Tuning a nanobody against the UPF0235 protein KKY_3248

The target was the UPF0235 protein KKY_3248 from Devosiaceae, possibly a single domain of it: MTGPTFYTLLADGARVGLRVTPNADANRIEGARIRADGACLLAVRVCAPPDKGAANTAVIALLAKALSLPKSALTLASGQTSRTKVILVRGEPGPLFSALESLAAR

The starting binder was a nanobody of 125 residues: QVQLQESGGGLVQAGGSLRLSCAASGRTSSTLIMGWFRQAPGKEREFVAAIVFFVDGTKYVDSVKGRFTISRDNSKNTVYLEMNSLKPEDTAVYYCGASKSFTWGLFSSDAYDYWGQGTQVTVSS

Folding the sequences together gives this model.
């Protein structure tokens, strides 16, 4: 049950912190990464370029698929032009906890 | 908008037992976790135990594992701490905390939104 702290659960969803690499060779979630300061982010690679929100759209699609949720349940809360992003995910905390812990273990 | 009230503290001899209760009232529906902390004189507040409401999950600080049990009354927003095999070093004011959010590794008091007034536990040698 010990997992990284890249997410925070709420009664109606989660806040998920990501480190995004655009222009990658594949769309892939690479698991949790811990920074030197102790902060933890979910590493994500997307083929899309960073321009004009293309990477953000690809990140939302990839994460939604990984969580088995519609894209409409996910919203970019911060990091529009940054590799460090926060996504709000709507959903029940129990199922979200299980899914997010599975992503952390990658 | 959540009020917490602890009870059950007192004086007990080493090796004895106590059961602490924490009753939550108010807007409790968004609470995801409740926990117990303790603070001895001259020391920092220390995490003791927590219970997660949306999965079967409990967590304990290593020094109390096997001696303390946290549990919850499902029909009432009350959390218990059953303390067995008490030692003088368990002497402290015990505080109940509650949070509307949950994140892994949450052993810091800064992560809890609501607190009770505390109840004194004194373990004599």
């Amino acid at each position: 049950m010990t997992g990284p702290t890249f997410y925070t659960l709420l009664a109606d969803g989660a806040r998920v912190g990501l480190r995004v690499t655009p222009n990658a060779d594949a769309n892939r979630i690479e698991g949790a990464r811990i920074r030197a300061d102790g902060a933890c982010l979910l590493a994500v690679r997307v083929c899309a370029p960073p321009d004009k929100g293309a990477a953000n759209t690809a990140v939302i699609a990839l994460l939604a698929k990984a969580l088995s949720l519609p894209k409409s349940a996910l919203t970019l809360a911060s990091g529009q032009t940054s590799r460090t992003k926060v996504i709000l995910v709507r959903g029940e905390p129990g199922p979200l906890f299980s899914a997010l812990e599975s992503l952390a273990a990658r | 908008q959540v009020q917490l009230q602890e009870s059950g503290g007192g004086l007990v001899q080493a090796g004895g037992s106590l059961r602490l209760s924490c009753a939550a009232s108010g807007r409790t529906s968004s609470t995801l976790i409740m926990g117990w902390f303790r603070q001895a004189p001259g020391k920092e507040r220390e995490f003791v135990a927590a219970i997660v409401f949306f999965v079967d999950g409990t967590k304990y600080v290593d020094s109390v594992k096997g001696r303390f049990t946290i549990s919850r009354d499902n029909s009432k927003n009350t959390v218990y701490l059953e303390m067995n095999s008490l030692k003088p070093e368990d002497t402290a004011v015990y505080y109940c905390g509650a949070s509307k959010s949950f994140t892994w590794g949450l052993f810091s008091s800064d992560a809890y939104d609501y607190w009770g007034q505390g109840t004194q536990v004194t373990v004599s040698s």

The site spanned a target strand running from Tyr7 to Leu10, the loops at either end, and a helix carrying Pro93, Gly94 and Phe97. All three of the nanobody's binding loops, CDR1, CDR2 and CDR3, reached this largely hydrophobic surface. Numbering is sequential along each chain and follows no antibody scheme.

All structures and binding outcomes here were computed, not measured. Each candidate was made from the best design so far, and its swaps were kept only if it improved on that design.

The first candidate was L32F/F54L/V55I/S101I. Binder Leu32 lay against target Leu9, Leu10 and Ala11, while Phe54 covered target Leu9, Pro93, Gly94 and Phe97. Binder Val55 also met Phe97, and Ser101 grazed the strand. The sequence containing these swaps was predicted to bind far more loosely. It had no reliable pose, so no single swap could be blamed, though hydrophobic character alone did not seem to guarantee a fit.

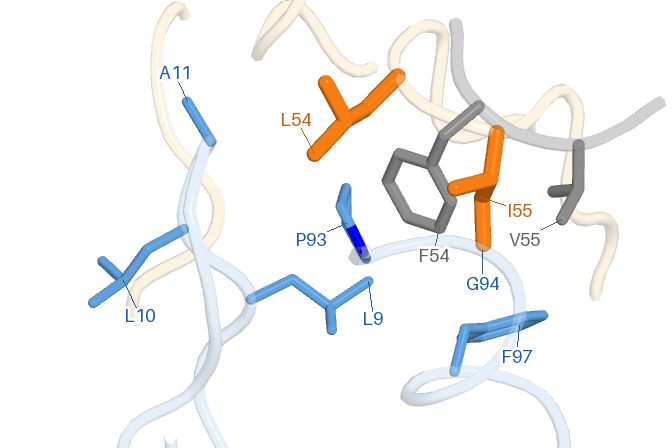
F54L and V55I near target Leu9, Pro93 and Phe97, with old side chains in gray, new ones in orange and target residues in blue. Dashes in these pictures mark polar contacts in a single prediction; the text goes by what most predictions agree on, which may be fewer bonds.

Next came T31I/K100T/S101E/T103N. Binder Thr31 had no steady contact, Lys100 and Ser101 brushed the strand, and Thr103 hydrogen-bonded to the backbone of target Tyr7. With these swaps, the complex was predicted to form more readily, and all four were kept. The binder's new Glu101 packed against target Thr8 and Leu10 and formed a salt bridge with Arg15, while Asn103 gave up the hydrogen bond. Pairing opposite charges plausibly outweighed that loss, although the swap was not tested alone.

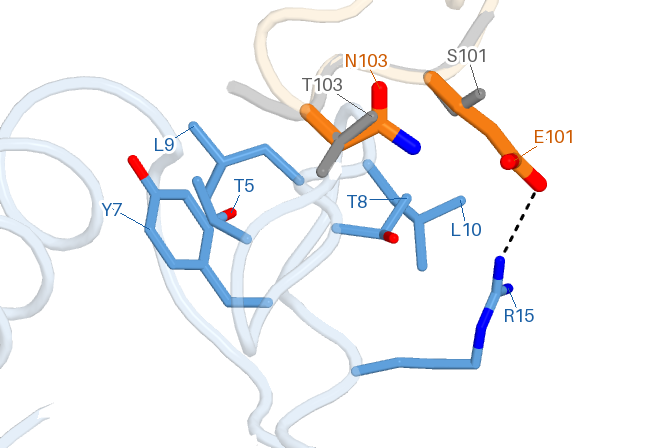
S101E and T103N beside target Tyr7, Thr8, Leu10 and Arg15.

S29N/V55A/T100N/G105D changed binder Val55, which rested on target Phe97, and three residues that only skimmed the target: Ser29 at Ala11, Thr100 at Leu9 to Ala11, and Gly105 at Thr2. The binder with these swaps underperformed the best design so far in the prediction. Its Ala55 still reached Phe97 and Asn100 kept a light touch, but Asn29 and Asp105 made no lasting contact. Binder Leu32 also lost its packing on target Ala11, which may have contributed.

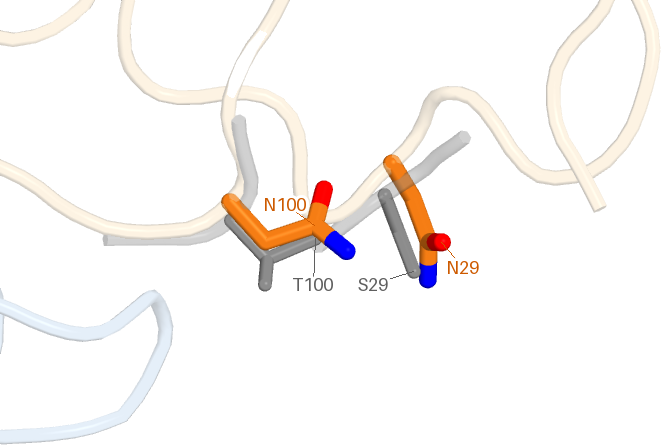
T100N and S29N, with no target residue close enough to draw.

In L32M/T100F/F102W/W104I, binder Leu32 and, more lightly, Thr100 had met target Leu9 to Ala11. Binder Phe102 had packed against target Leu9 and Phe97 and shared a backbone hydrogen bond with Leu9. Its neighbor Trp104 had touched Phe97 and hydrogen-bonded to the target's own Glu101. The variant's predicted binding was judged far worse, and no dependable pose emerged. Larger rings at 100 and 102 may have crowded the strand.

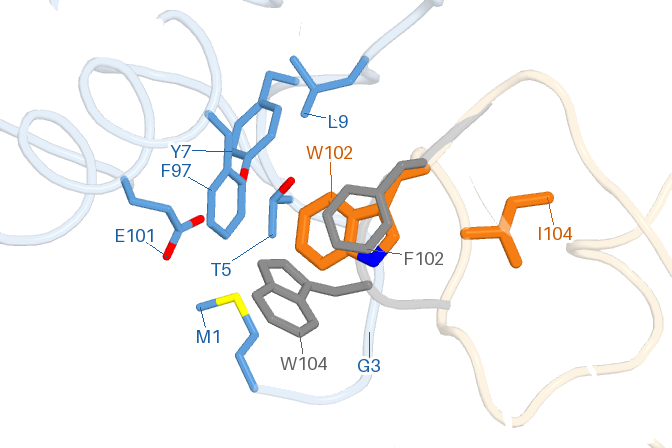
F102W and W104I laid onto the earlier design's pose, near target Tyr7, Leu9, Phe97 and Glu101.

F54Y/N103R added a hydroxyl to binder Phe54, which sat between target Leu9 and the helix, and replaced Asn103, which grazed target Thr5, Tyr7 and Thr8. The call was that predicted binding fell sharply. The complex could not be modelled with confidence. Burying a hydroxyl could be costly, as could adding a long, charged arginine beside the strand, but the two effects were not separated.

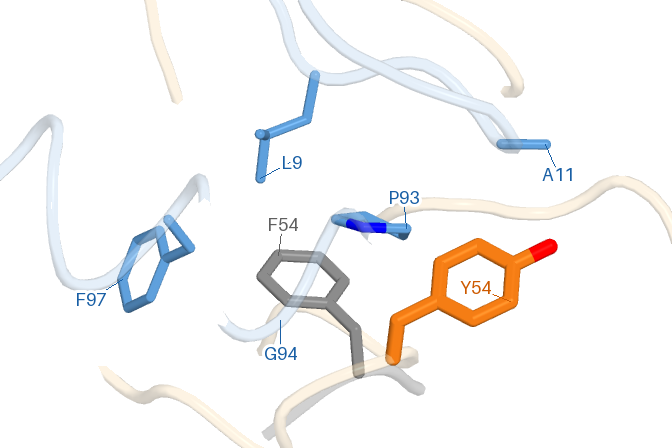
F54Y among target Leu9, Pro93, Gly94 and Phe97.

F54R/F107L replaced the same CDR2 ring along with binder Phe107, which leaned on target Thr2. The verdict was greatly reduced binding in the prediction. There was no trustworthy pose to inspect, but arginine's charge seemed poorly suited to the nonpolar patch that the ring had covered.

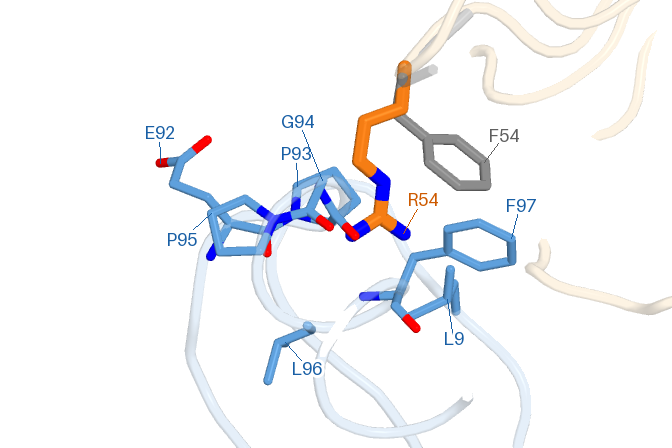
F54R laid onto the earlier design's pose, near target Leu9 and Glu92 to Phe97.

F54W, on its own, enlarged the binder ring facing target Leu9, Pro93, Gly94 and Phe97. The sequence containing it was predicted to bind much more loosely. Trp54 lost Pro93 while keeping the other contacts, binder Val55 came off Phe97, and binder Trp104 picked up target Met1. The tryptophan was probably too bulky to sit as phenylalanine had without disturbing its neighbor.

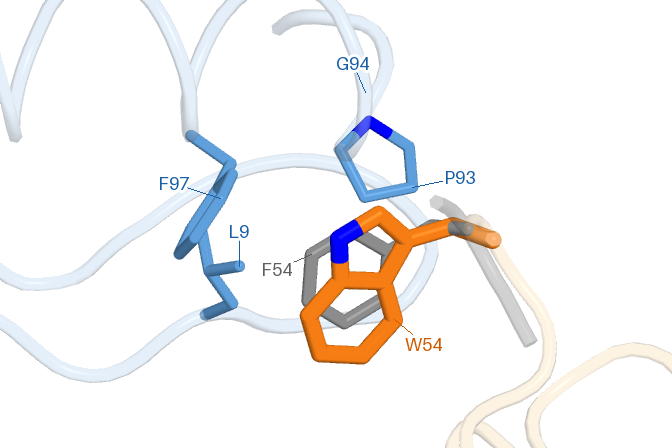
F54W against target Leu9, Pro93, Gly94 and Phe97.

L32N/F54V/W104Y/F107Y touched all three binder loops. Leu32 had lain along the target strand, Phe54 on the hydrophobic patch, Trp104 against target Phe97 and Glu101, and Phe107 on target Thr2. After these swaps, the complex was expected to form far less readily. No convincing pose was found, perhaps because a polar residue at 32 and a smaller one at 54 removed too much hydrophobic surface.

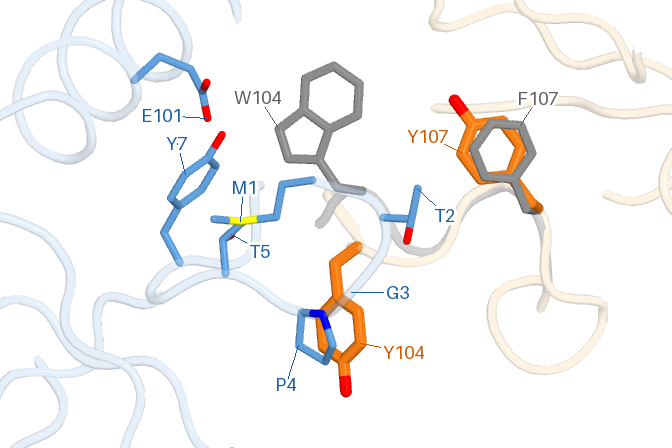
W104Y and F107Y laid onto the earlier design's pose, near target Met1 to Thr5, Tyr7 and Glu101.

F102N/N103S altered two CDR3 neighbors: Phe102, seated on target Leu9 and Phe97, and Asn103, lightly touching target Thr5, Tyr7 and Thr8. This binder was predicted to fall far short of the best design so far, and its placement was uncertain. Asparagine could in principle make the same backbone hydrogen bond as phenylalanine, so the missing ring was the likelier problem.

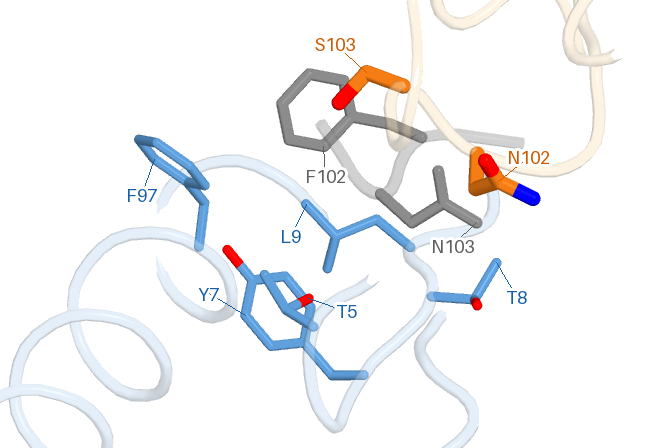
F102N and N103S laid onto the earlier design's pose, near target Tyr7, Thr8, Leu9 and Phe97.

V55S put a small polar side chain where binder Val55 met target Phe97. Compared with the best design so far, the variant's computed binding was judged about equivalent, and valine stayed. Ser55 made no steady contact, which suggested that the valine's packing contributed little.

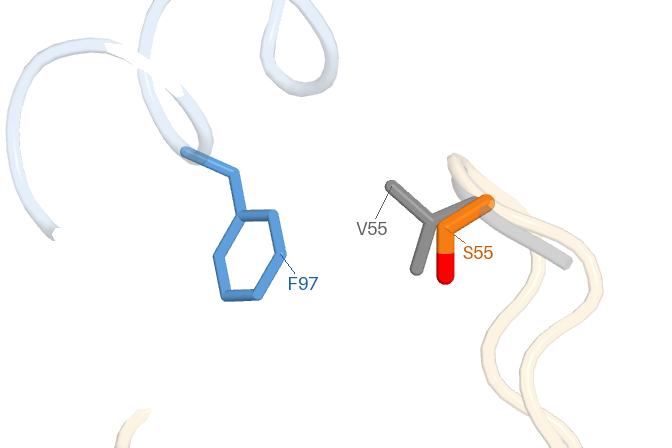
V55S beside target Phe97.

T100L/W104S replaced binder Thr100, which skimmed target Leu9 to Ala11, and Trp104, which engaged target Phe97 and Glu101. The call here was that predicted binding stayed roughly flat, so neither swap was kept. Leu100 remained a glancing contact, while Ser104 hydrogen-bonded to the backbone of target Gly3. That bond, or the leucine, may have offset the loss of the large ring.

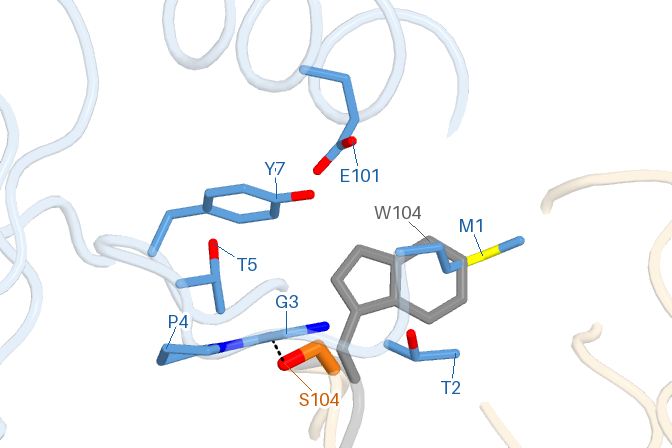
W104S near target Gly3, Pro4, Thr5, Tyr7 and Glu101.

F54E/T100I/F102N/G105Q replaced both binder phenylalanines that shared target Leu9 and Phe97, plus the lightly engaged Thr100 and Gly105. The verdict was a large drop in predicted binding, with no credible pose. A charge and an amide were probably poor substitutes for two rings on a hydrophobic surface.

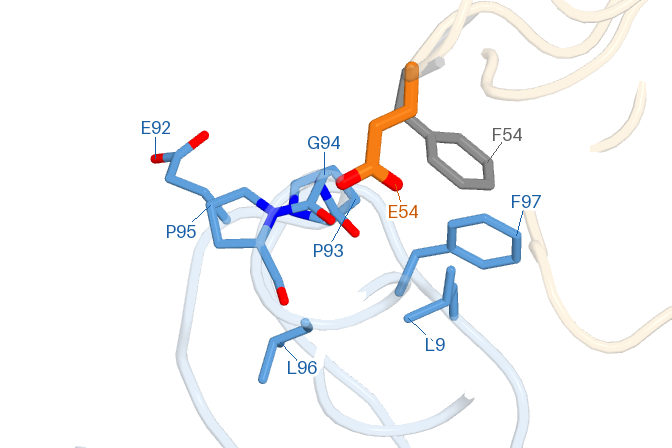
F54E laid onto the earlier design's pose, near target Leu9, Glu92, Pro93 and Phe97.

F53L changed a CDR2 residue that had no steady contact with the target. The sequence containing it was predicted to bind about as tightly as before, and Phe53 was retained. Leu53 did not engage the target either, which likely explained why this position tolerated a swap right next to the sensitive Phe54.

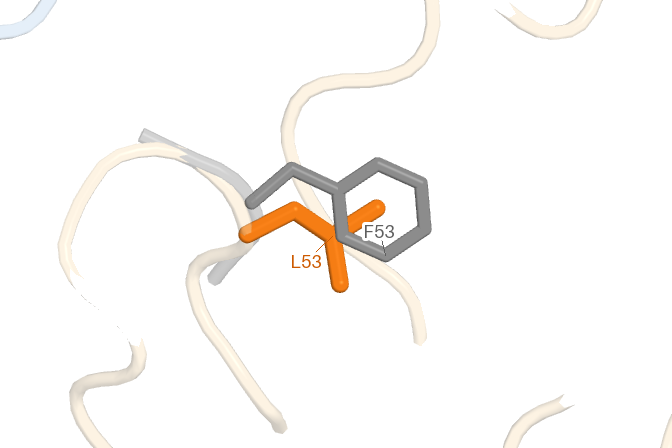
F53L, with no target residue near enough to show.

S30D/L32V fell within CDR1, where Ser30 brushed target Ala11 and Leu32 covered target Leu9 to Ala11. With this pair, the complex was predicted to form much less readily and had no well-defined pose. The shorter valine may have failed to reach the strand, though the new charge at 30 could also have been responsible.

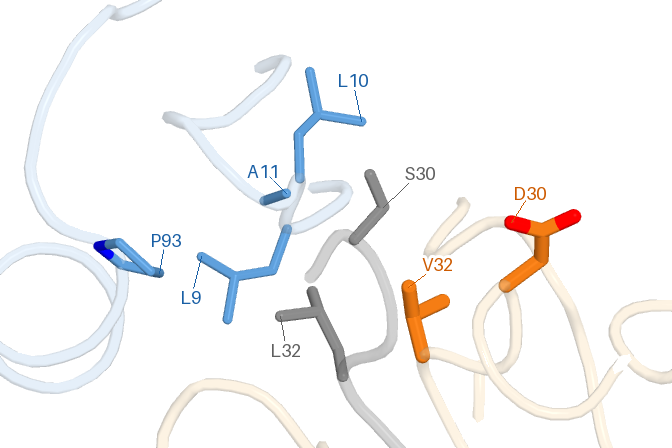
L32V and S30D near target Leu9, Leu10, Ala11 and Pro93.

T100V exchanged a hydroxyl for a methyl group at binder Thr100, on the fringe of target Leu9 to Ala11. The binder with this swap roughly matched the best design so far in predicted binding, so threonine remained. Val100 only grazed Leu9 and Leu10, and the hydroxyl appeared to matter little.

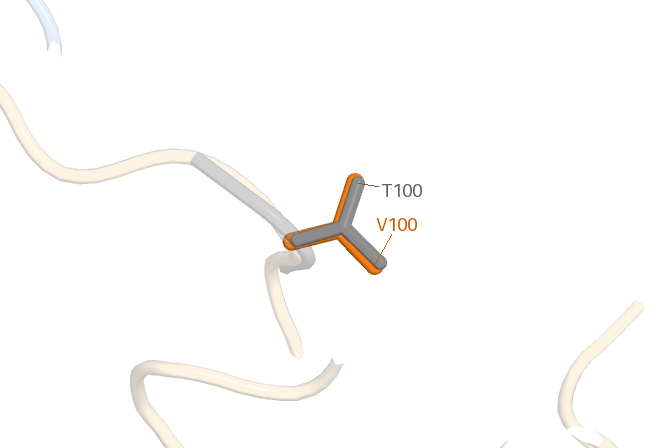
T100V, with no target residue within drawing range.

I33V/L106F changed Ile33 in CDR1 and Leu106 in CDR3, neither of which steadily touched the target. The variant's computed binding was judged better, and both swaps were carried forward. Val33 and Phe106 made no steady contact either, so the contacts did not explain the gain. An effect on loop shape was one possibility.

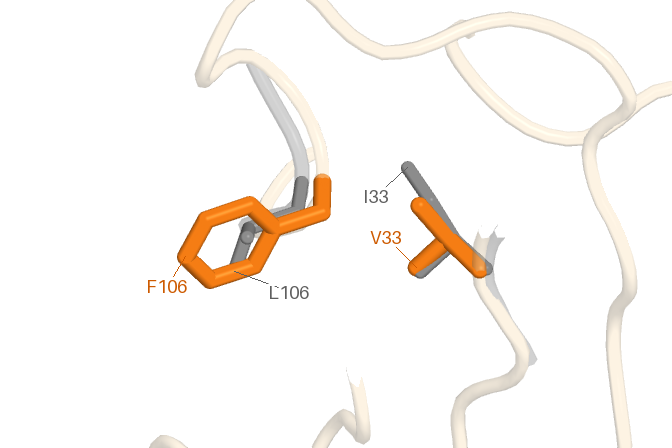
L106F and I33V, with no target residue close enough to draw.

G57I gave a side chain to binder Gly57, a CDR2 residue without a stable target contact. The call was that predicted binding went up, making this the best design so far. Ile57 packed against target Phe97, while binder Leu32 lost a contact with target Pro93 and binder Phe54 lost one with Gly94. Covering more of the Phe97 ring was apparently worth the trade.

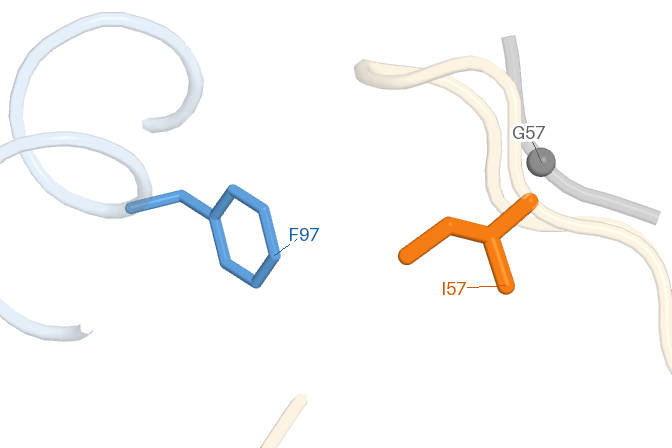
G57I beside target Phe97.

F54W/V55Y/E101D/F102Y enlarged three binder residues around target Phe97, two of which also met Leu9. It also shortened binder Glu101, which touched target Thr8 and paired with Arg15. The verdict was far weaker predicted binding, without a reliable pose. F54W had already been damaging alone in an earlier design, so the result said little about the other swaps.

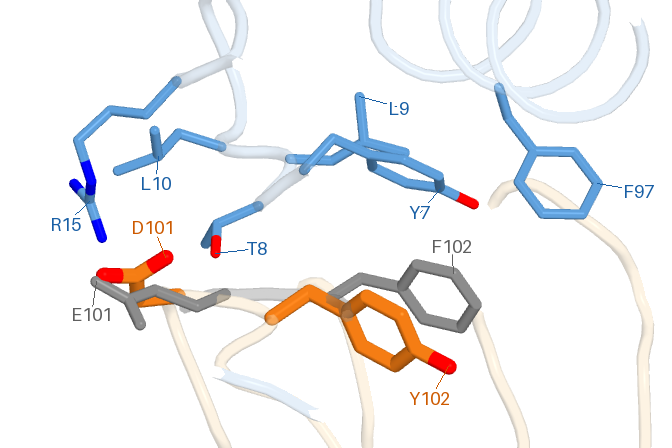
F102Y and E101D laid onto the earlier design's pose, near target Tyr7, Thr8, Leu9, Arg15 and Phe97.

S30Y/F54Y/T100L/E101K changed binder Ser30 and Thr100, both light contacts near target Ala11, and Phe54, which rested on target Leu9, Pro93 and Phe97. It also reversed the charge facing target Arg15. The sequence containing these swaps was predicted to bind far more loosely. Tyr30 and Leu100 stayed peripheral, Tyr54 held only Pro93, and Lys101 touched target Thr8 but made no salt bridge. Lost ring packing and lost charge pairing probably both contributed.

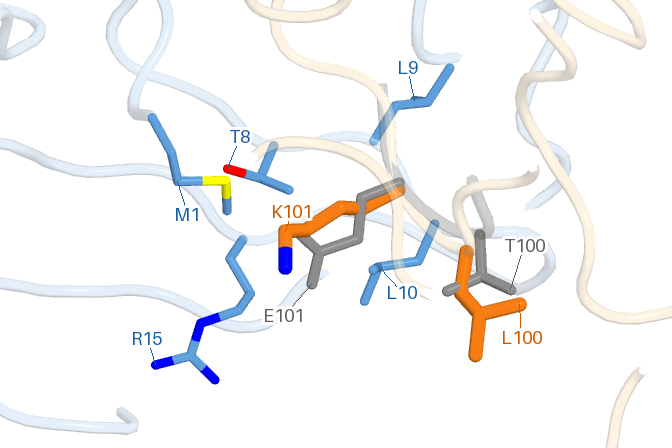
E101K and T100L near target Thr8, Leu9, Leu10 and Arg15.

The best design overall carried T31I/I33V/G57I/K100T/S101E/T103N/L106F. It had a confidently modelled interface and was predicted to bind far better than the starting nanobody.

Its sequence was: QVQLQESGGGLVQAGGSLRLSCAASGRTSSILVMGWFRQAPGKEREFVAAIVFFVDITKYVDSVKGRFTISRDNSKNTVYLEMNSLKPEDTAVYYCGASTEFNWGFFSSDAYDYWGQGTQVTVSS

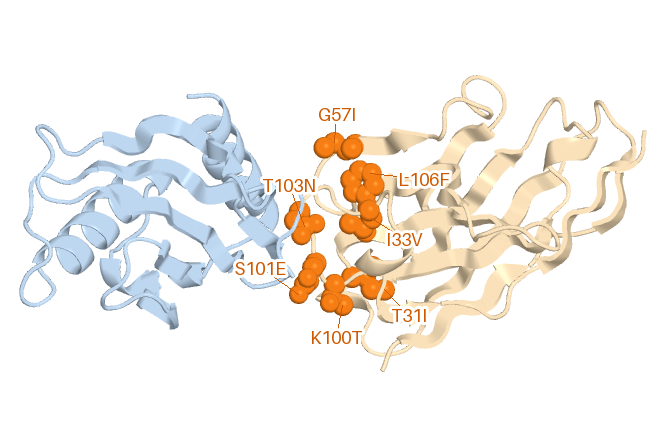
The whole final complex, with the target in pale blue, the binder in pale orange and side chains that differ from the start as orange spheres.

Against this target, the predictions favored a closely fitted hydrophobic cover over Leu9 and Phe97. The binder supplied it with phenylalanines at 54 and 102, the latter also bonded backbone to backbone with Leu9, plus a leucine at 32 along the strand and an isoleucine at 57 on Phe97. Single swaps supported the choices at 54 and 57, while the evidence for 32 and 102 came from combined swaps.

Beside that core, the predictions favored a glutamate at binder position 101 to pair with target Arg15, though it arrived with other swaps. They also favored binder Val33 and Phe106 as a pair, for reasons the contacts left open. Binder Asn103 ended up against target Pro4 and Thr8, and Trp104 packed broadly while hydrogen-bonding to target Tyr7 and Glu101. Even so, position 104 had accepted serine in one candidate, and positions 53, 55 and 100 also showed some latitude.

The predictions argued against reversing the charge at binder position 101, and against making 32, 54 or 102 bulkier, smaller or more polar. Every candidate that altered one of those three was predicted to bind far worse, even when the replacement looked chemically similar.